# Mutating a minibinder against a glyoxalase-family protein

The target is a glyoxalase/bleomycin resistance protein/dioxygenase from the Terrabacteria group.

Target sequence: MTDSPAPGLHLQPMVHVQQMEPAVAFYEALGATVLHGSRDGDFVMLRIGDSQLGLLAHPPNPEQNEGTVELNFDTADDLAAVQTRLAAAGVTIVAPANDTGFGQQLQVATPDGLLVKINRLEPDRYR

Starting binder, the first parent: MSPRRLAALLLQAEAMVLMRQYKWLKVPPPPPPKREMPLEELAAEVERMKEELREARERRARA

Computed backbone of the complex, before any changes:
């Protein structure tokens, strides 16, 4: 993760797992390292190469259309502007940009119906 | 990236994940945090959320 990420969306997938410890061990065998979280906790962020991969030790929520693998993106961009641009390009907006309390989230869908989440984090609020 | 800025990003990402658990458990989420706060305060809030959600899961399991 750079000090000032390039404009645009940056991929940060999330994967739901049944048990955290075996999942972490699997990704470590692929070359990942734990960046954040406890190996037996409910949330772990891994680094593999130049990318981050999040692990969630709770089931996906079908009421929120979550699959086992979530294509998440993070961005420093204004999500209202992102939403306007994507809607103009014909992208399906599943949930409009909204403040979740600790960041903003926009949800869209691929043409095949896969849910995609786009998050805006503001780390400079926490100095 | 500075270590403090990276820690802020990771704690913020964790907090967003925890907010999903409030929805899953149908428990009222905490009020929105102040617009700006020390990194240490964010870390403490994340720990409070984790404890609250743990207690909520235990109550649901007993019901």
């Amino acid at each position: 993760m750079t000090d000032s990420p390039a404009p645009g969306l940056h991929l940060q997938p999330m994967v739901h797992v049944q048990q955290m410890e075996p999942a972490v061990a699997f990704y470590e065998a692929l070359g990942a390292t734990v960046l954040h979280g406890s190996r037996d906790g409910d949330f772990v962020m891994l680094r593999i190469g130049d990318s981050q991969l999040g692990l969630l030790a709770h089931p996906p929520n079908p009421e929120q259309n979550e699959g086992t693998v979530e294509l998440n993106f993070d961005t420093a961009d204004d999500l209202a502007a992102v939403q306007t641009r994507l809607a103009a390009a014909g992208v399906t907006i599943v949930a409009p940009a909204n403040d979740t309390g600790f960041g903003q989230q926009l949800q869209v869908a691929t043409p095949d119906g896969l849910l995609v989440k786009i998050n805006r984090l503001e780390p400079d609020r926490y100095r | 990236m500075s270590p403090r800025r990276l820690a802020a990003l990771l704690l913020q990402a964790e907090a967003m994940v925890l907010m999903r658990q409030y929805k899953w458990l149908k428990v009222p989420p905490p009020p929105p945090p102040k617009r700006e706060m020390p990194l240490e305060e964010l870390a403490a809030e994340v720990e409070r959320m984790k404890e609250e959600l743990r207690e909520a899961r235990e109550r649901r399991a007993r019901a």

All structures and binding outcomes here are computed predictions, untested by experiment.

## Round 1: Ala15 to Asn

Q: Binder Ala15, in helix 1, rests against target Phe102. I need a binder at least as good as the parent. Does the Asn variant clear that bar?

A: No, it is predicted to fall far short, with no reliable binding arrangement. A larger, polar group probably suits this aromatic contact poorly.

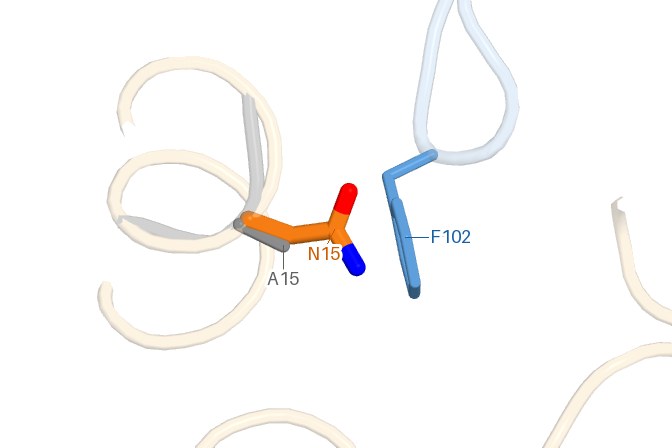
Ala15 to Asn laid onto the parent's pose beside target Phe102, with the old side chain gray, the new orange and the target blue. These views use one predicted model apiece and draw its polar contacts as dashes; the text goes by what most predictions agree on, which may be fewer bonds.

## Round 2: Ala13 to Phe, Val17 to Gln

Q: Binder Ala13 grazes target Phe43 and Leu121, while binder Val17 meets target Phe43 and Leu56. What affinity change is expected with Phe13 and Gln17?

A: An increase, making this the new parent. Phe13 reaches target Met1, Gln12, Met14, Phe43, Met45 and Leu121, and binder Gln17 adds target Met14. The ring plausibly fills a mostly hydrophobic hollow, though neither mutation is tested alone.

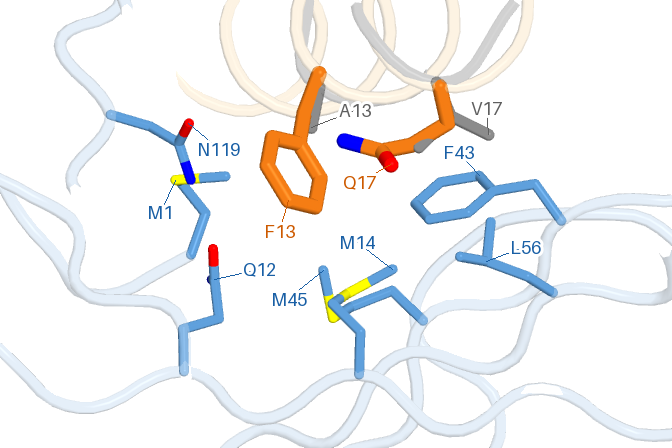
Ala13 to Phe and Val17 to Gln, with target Met14, Phe43, Met45 and Leu56.

## Round 3: Leu11 to Phe, Ala15 to Leu

Q: Binder Leu11 and Ala15 touch target His36 and Phe102, respectively. Do Phe11 and Leu15 strengthen the binder's hold?

A: No, predicted binding weakens. Both keep their partners, but helix 2 loses contacts with target Phe102 and Tyr126, perhaps crowded out by the added bulk.

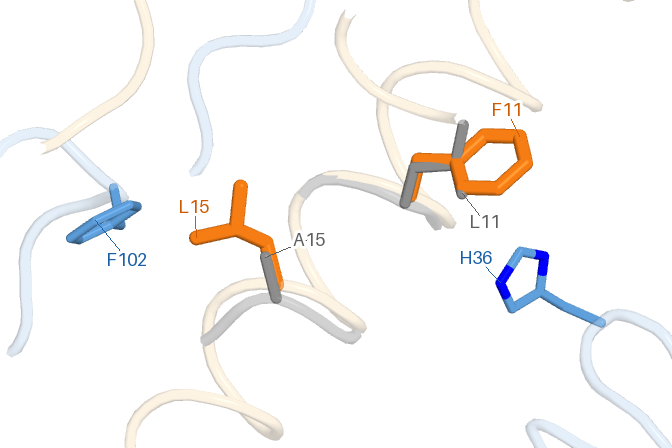
Leu11 to Phe and Ala15 to Leu, with target His36 and Phe102.

## Round 4: Met16 to Ser, Arg20 to Leu

Q: Binder Met16 contacts target Gly103 and Asn119. Binder Arg20 hydrogen-bonds to target His16 and forms salt bridges with Glu66 and Glu70. Is switching to Ser16 and Leu20 neutral?

A: No, it is predicted to be very detrimental. The binder sits differently, with Ser16 hydrogen-bonding to target His36 and binder Leu20 lacking a steady partner. Losing both packing and charge pairing probably unseats the helix.

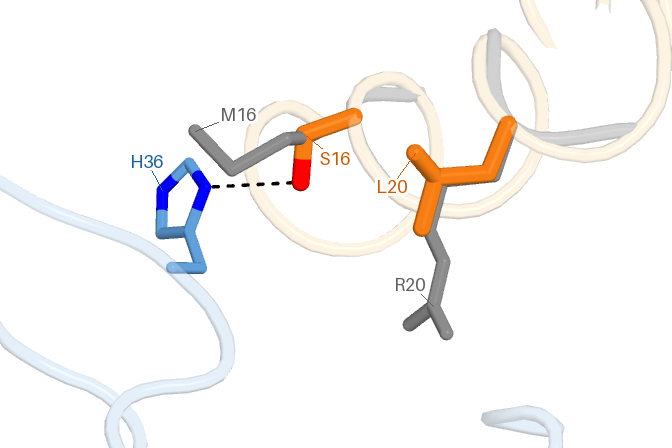
Met16 to Ser and Arg20 to Leu, with target His36 and the parent laid onto the new pose.

## Round 5: Met1 to Leu

Q: The binder's terminal Met1 lies against target Asp3. Does the Leu variant at least match the parent?

A: No, it is predicted to fall short. Leu1 keeps that contact and adds a hydrogen bond through its backbone, so the contacts do not explain the decline.

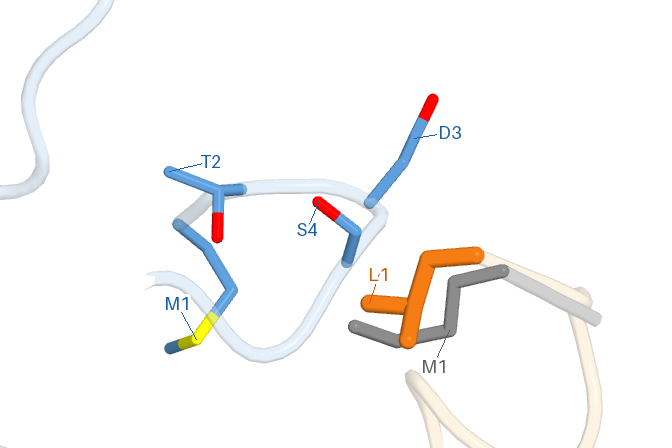
Met1 to Leu, with target Met1 through Ser4.

## Round 6: Arg57 to Gln

Q: Binder Arg57, in helix 2, forms a salt bridge with target Asp42. What is the expected affinity change with Gln?

A: A large decrease. Gln57 finds no lasting partner, suggesting that this site needs arginine's charge or reach.

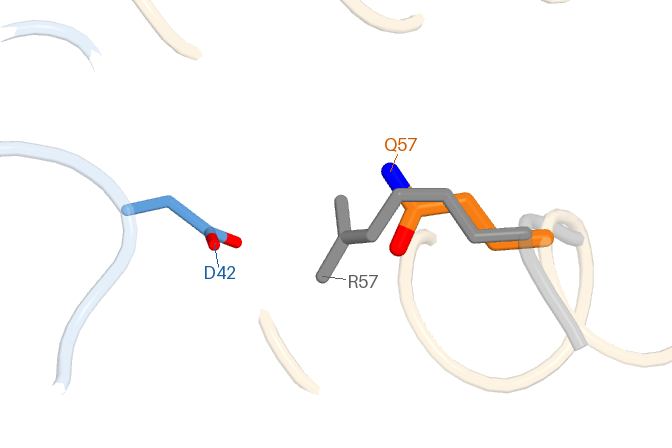
Arg57 to Gln, with target Asp42.

## Round 7: Leu10 to Met, Gln12 to His

Q: Binder Leu10 touches target Met1, Leu35, His36 and Met45. Binder Gln12 hydrogen-bonds to the target backbone at Phe102 and Glu122. Do Met10 and His12 strengthen binding?

A: No, modelled binding gets much weaker. Met10 loses target Met1 and Leu35, and binder His12 loses target Glu122. A rigid ring may be unable to bridge both backbone sites, though either mutation could be responsible.

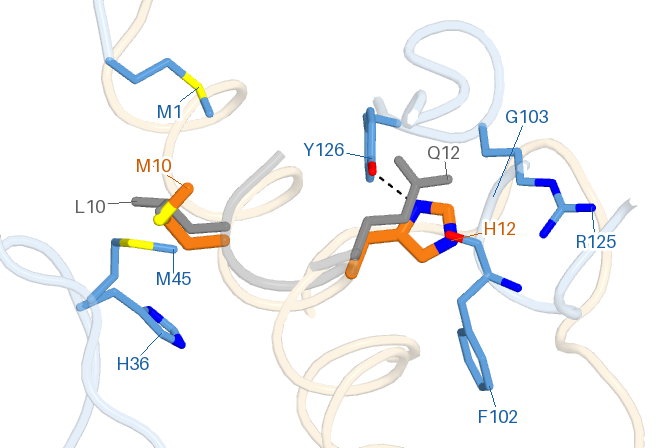
Leu10 to Met and Gln12 to His, with target His36, Met45, Phe102 and Tyr126.

## Round 8: Glu14 to Gln, Pro32 to Lys

Q: Binder Glu14 hydrogen-bonds to target His36 and touches Phe43, while the binder's loop residue Pro32 brushes target Gly101. Is changing to Gln14 and Lys32 neutral?

A: Yes, it is predicted to be about neutral, and the parent stays. Gln14 preserves both contacts and Lys32 remains peripheral, so the hydrogen bond apparently needs no charge.

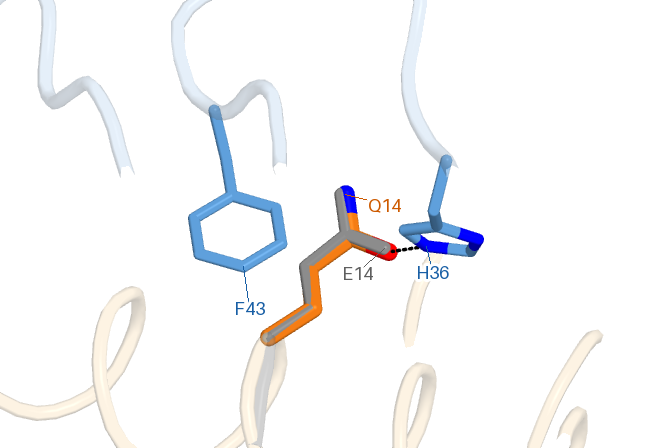
Glu14 to Gln, with target His36 and Phe43.

## Round 9: Met19 to Gln

Q: Binder Met19 leans on target Phe102. I need to match the parent or beat it. Does Gln clear that bar?

A: No, its predicted binding falls far short. Gln19 keeps the contact and hydrogen-bonds to target Thr100's backbone, but contacts with target Arg125 and Tyr126 are lost elsewhere. The aromatic ring likely prefers a nonpolar neighbor.

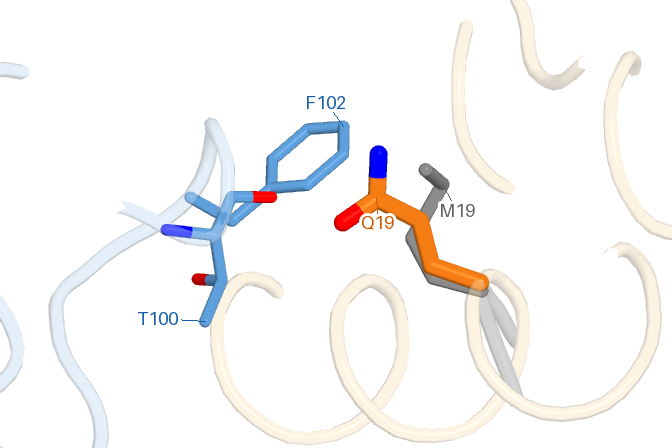
Met19 to Gln, with target Thr100 and Phe102.

## Round 10: Ala8 to Gln

Q: Binder Ala8 sits against target Pro123. What affinity change is expected with Gln?

A: A large decrease. Gln8 makes no stable contact, and binder Gln12 loses target Leu121 and Glu122. There may be room only for a small side chain.

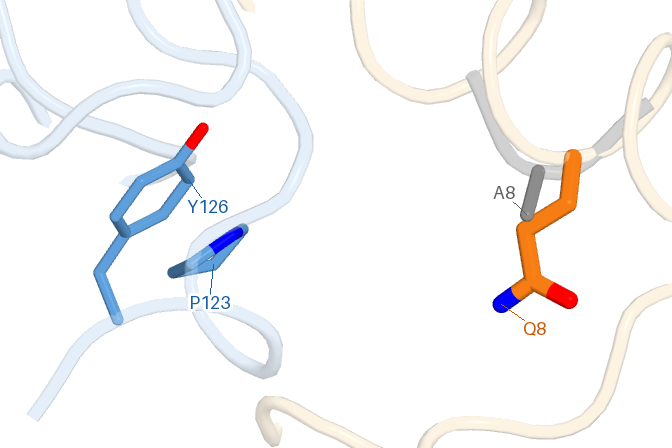
Ala8 to Gln, with target Pro123 and Tyr126.

## Round 11: Arg5 to Glu, Gln17 to Ala

Q: Binder Arg5 touches target Pro123 and pairs with Asp124. Binder Gln17 meets target Met14, Phe43 and Leu56. Do Glu5 and Ala17 tighten the hold?

A: No, predicted binding is far weaker. Glu5 hardly reaches its partners, and Ala17 keeps only target Phe43. Charge repulsion and lost packing may both contribute.

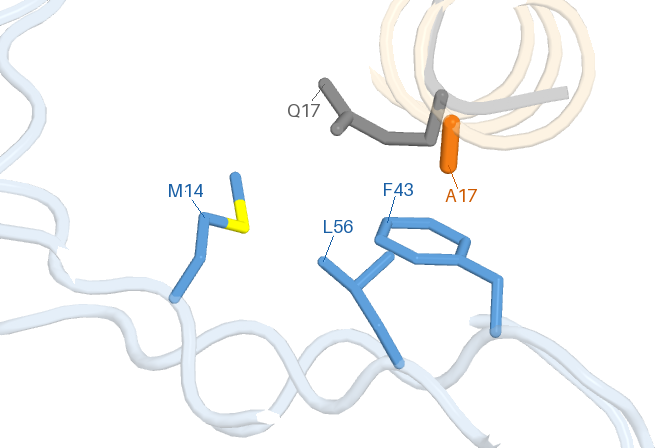
Gln17 to Ala, with target Met14, Phe43 and Leu56.

## Round 12: Lys26 to Pro

Q: Lys26, in the binder's loop, forms a salt bridge with target Glu63. Is Pro a neutral replacement?

A: No, it is predicted to be highly detrimental, and no dependable pose emerges. Proline removes the charge and restricts the backbone, and either could matter.

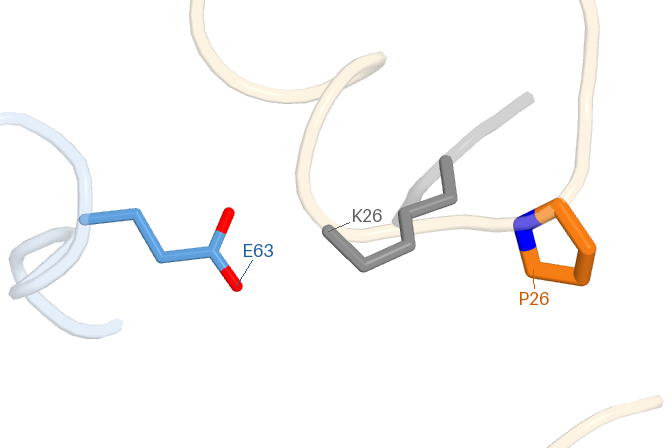
Lys26 to Pro laid onto the parent's pose, with target Glu63.

## Round 13: Lys26 to Gln

Q: Binder Lys26, the partner of target Glu63, becomes Gln. Is this variant at least as good as the parent?

A: No, it is predicted to fall far short. Gln26 has no steady target contact. Since glutamine leaves the backbone flexible, lost charge is a plausible cause for both replacements.

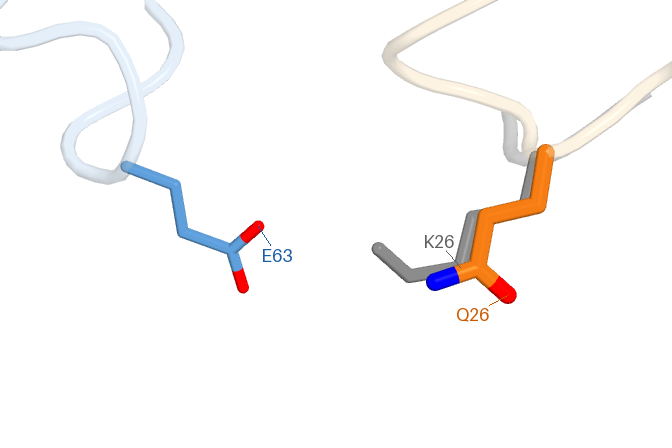
Lys26 to Gln, with target Glu63.

## Round 14: Gln17 to Arg

Q: Binder Gln17 lies against target Met14, Phe43 and Leu56. What is the expected affinity change with Arg?

A: A large decrease. Of those partners Arg17 keeps only Leu56, and it pairs with target Glu70 near the like-charged Lys117. Binder Arg20 loses target Glu70 and His16, suggesting that the arginines compete.

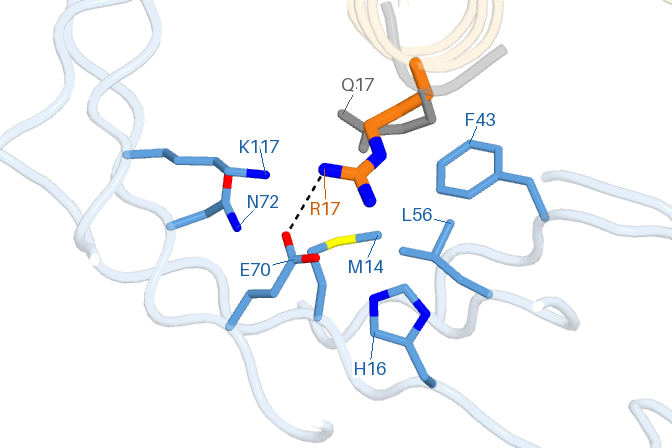
Gln17 to Arg, with target Met14, Phe43, Leu56, Glu70 and Lys117.

## Round 15: Leu6 to Lys, Leu9 to Ile

Q: Binder Leu6 has no regular target partner, while binder Leu9 touches target Met1, Leu121 and Pro123. Do Lys6 and Ile9 strengthen binding?

A: No, computed binding weakens greatly. Lys6 remains unengaged, and Ile9 shifts to target Met14 and Phe43. Branching nearer the backbone may alter the fit, though the lysine could also contribute.

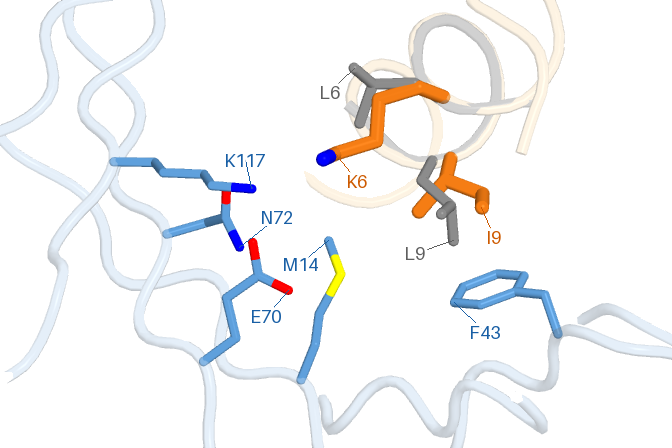
Leu6 to Lys and Leu9 to Ile, with target Met14 and Phe43 and the parent laid onto the new pose.

## Round 16: Gln21 to Val

Q: Binder Gln21, in helix 1, contacts target His58. Is Val neutral for binding?

A: No, it is predicted to be beneficial, and is carried forward. Val21 keeps target His58 and adds Asp42, while binder Leu18 gains target Asp42 and binder Trp24 gains target His58. The compact side chain may let the helix settle closer.

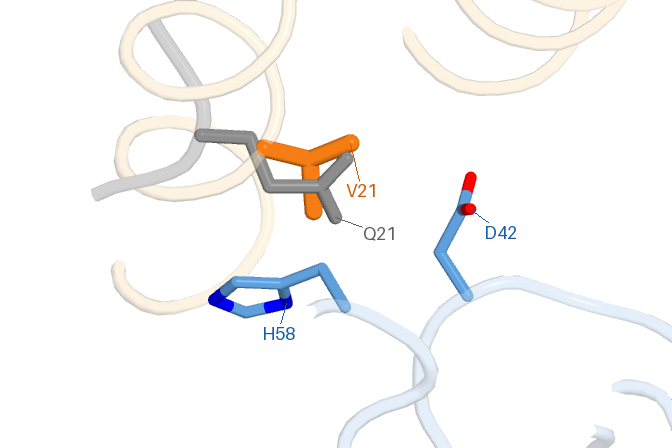
Gln21 to Val, with target Asp42 and His58.

## The resulting design

The best design combines Ala13 to Phe, Val17 to Gln and Gln21 to Val. Its interface is confidently modelled, and its predicted binding is far better than the starting binder's.

Final sequence: MSPRRLAALLLQFEAMQLMRVYKWLKVPPPPPPKREMPLEELAAEVERMKEELREARERRARA

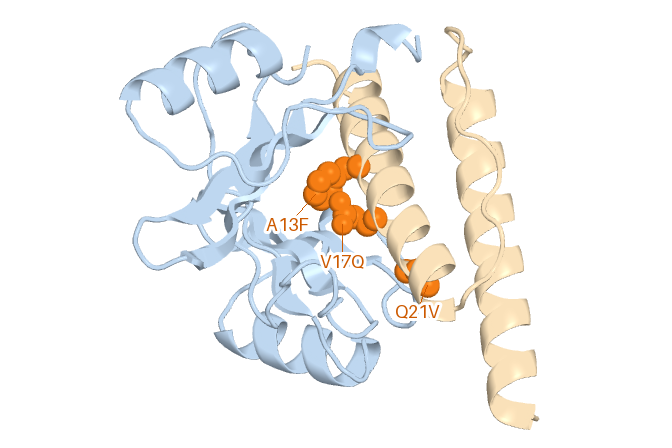
The final complex, with the target pale blue, the binder pale orange and the mutated side chains as orange spheres.

## What this target wants

The predictions favor a closely fitted helix 1, with Phe13 and Gln17 together on the hydrophobic patch around target Met14 and Phe43, and compact Val21 beside target His58. They favor small residues at binder positions 8 and 15, and nonpolar Met19 against target Phe102. Binder Leu9, Leu10, Gln12 and Met16 seem worth keeping, though each is changed only alongside another residue.

They also favor positive charge at binder positions 57 and 26, although the latter's salt bridge is absent from the final model. Paired mutations suggest the same for binder Arg5 and Arg20, while position 14 tolerates Glu or Gln.

The predictions argue against bulk at tight contacts, polar replacements at positions 15 and 19, and arginine at 17. A new hydrogen bond or salt bridge is not expected to help when it costs established contacts.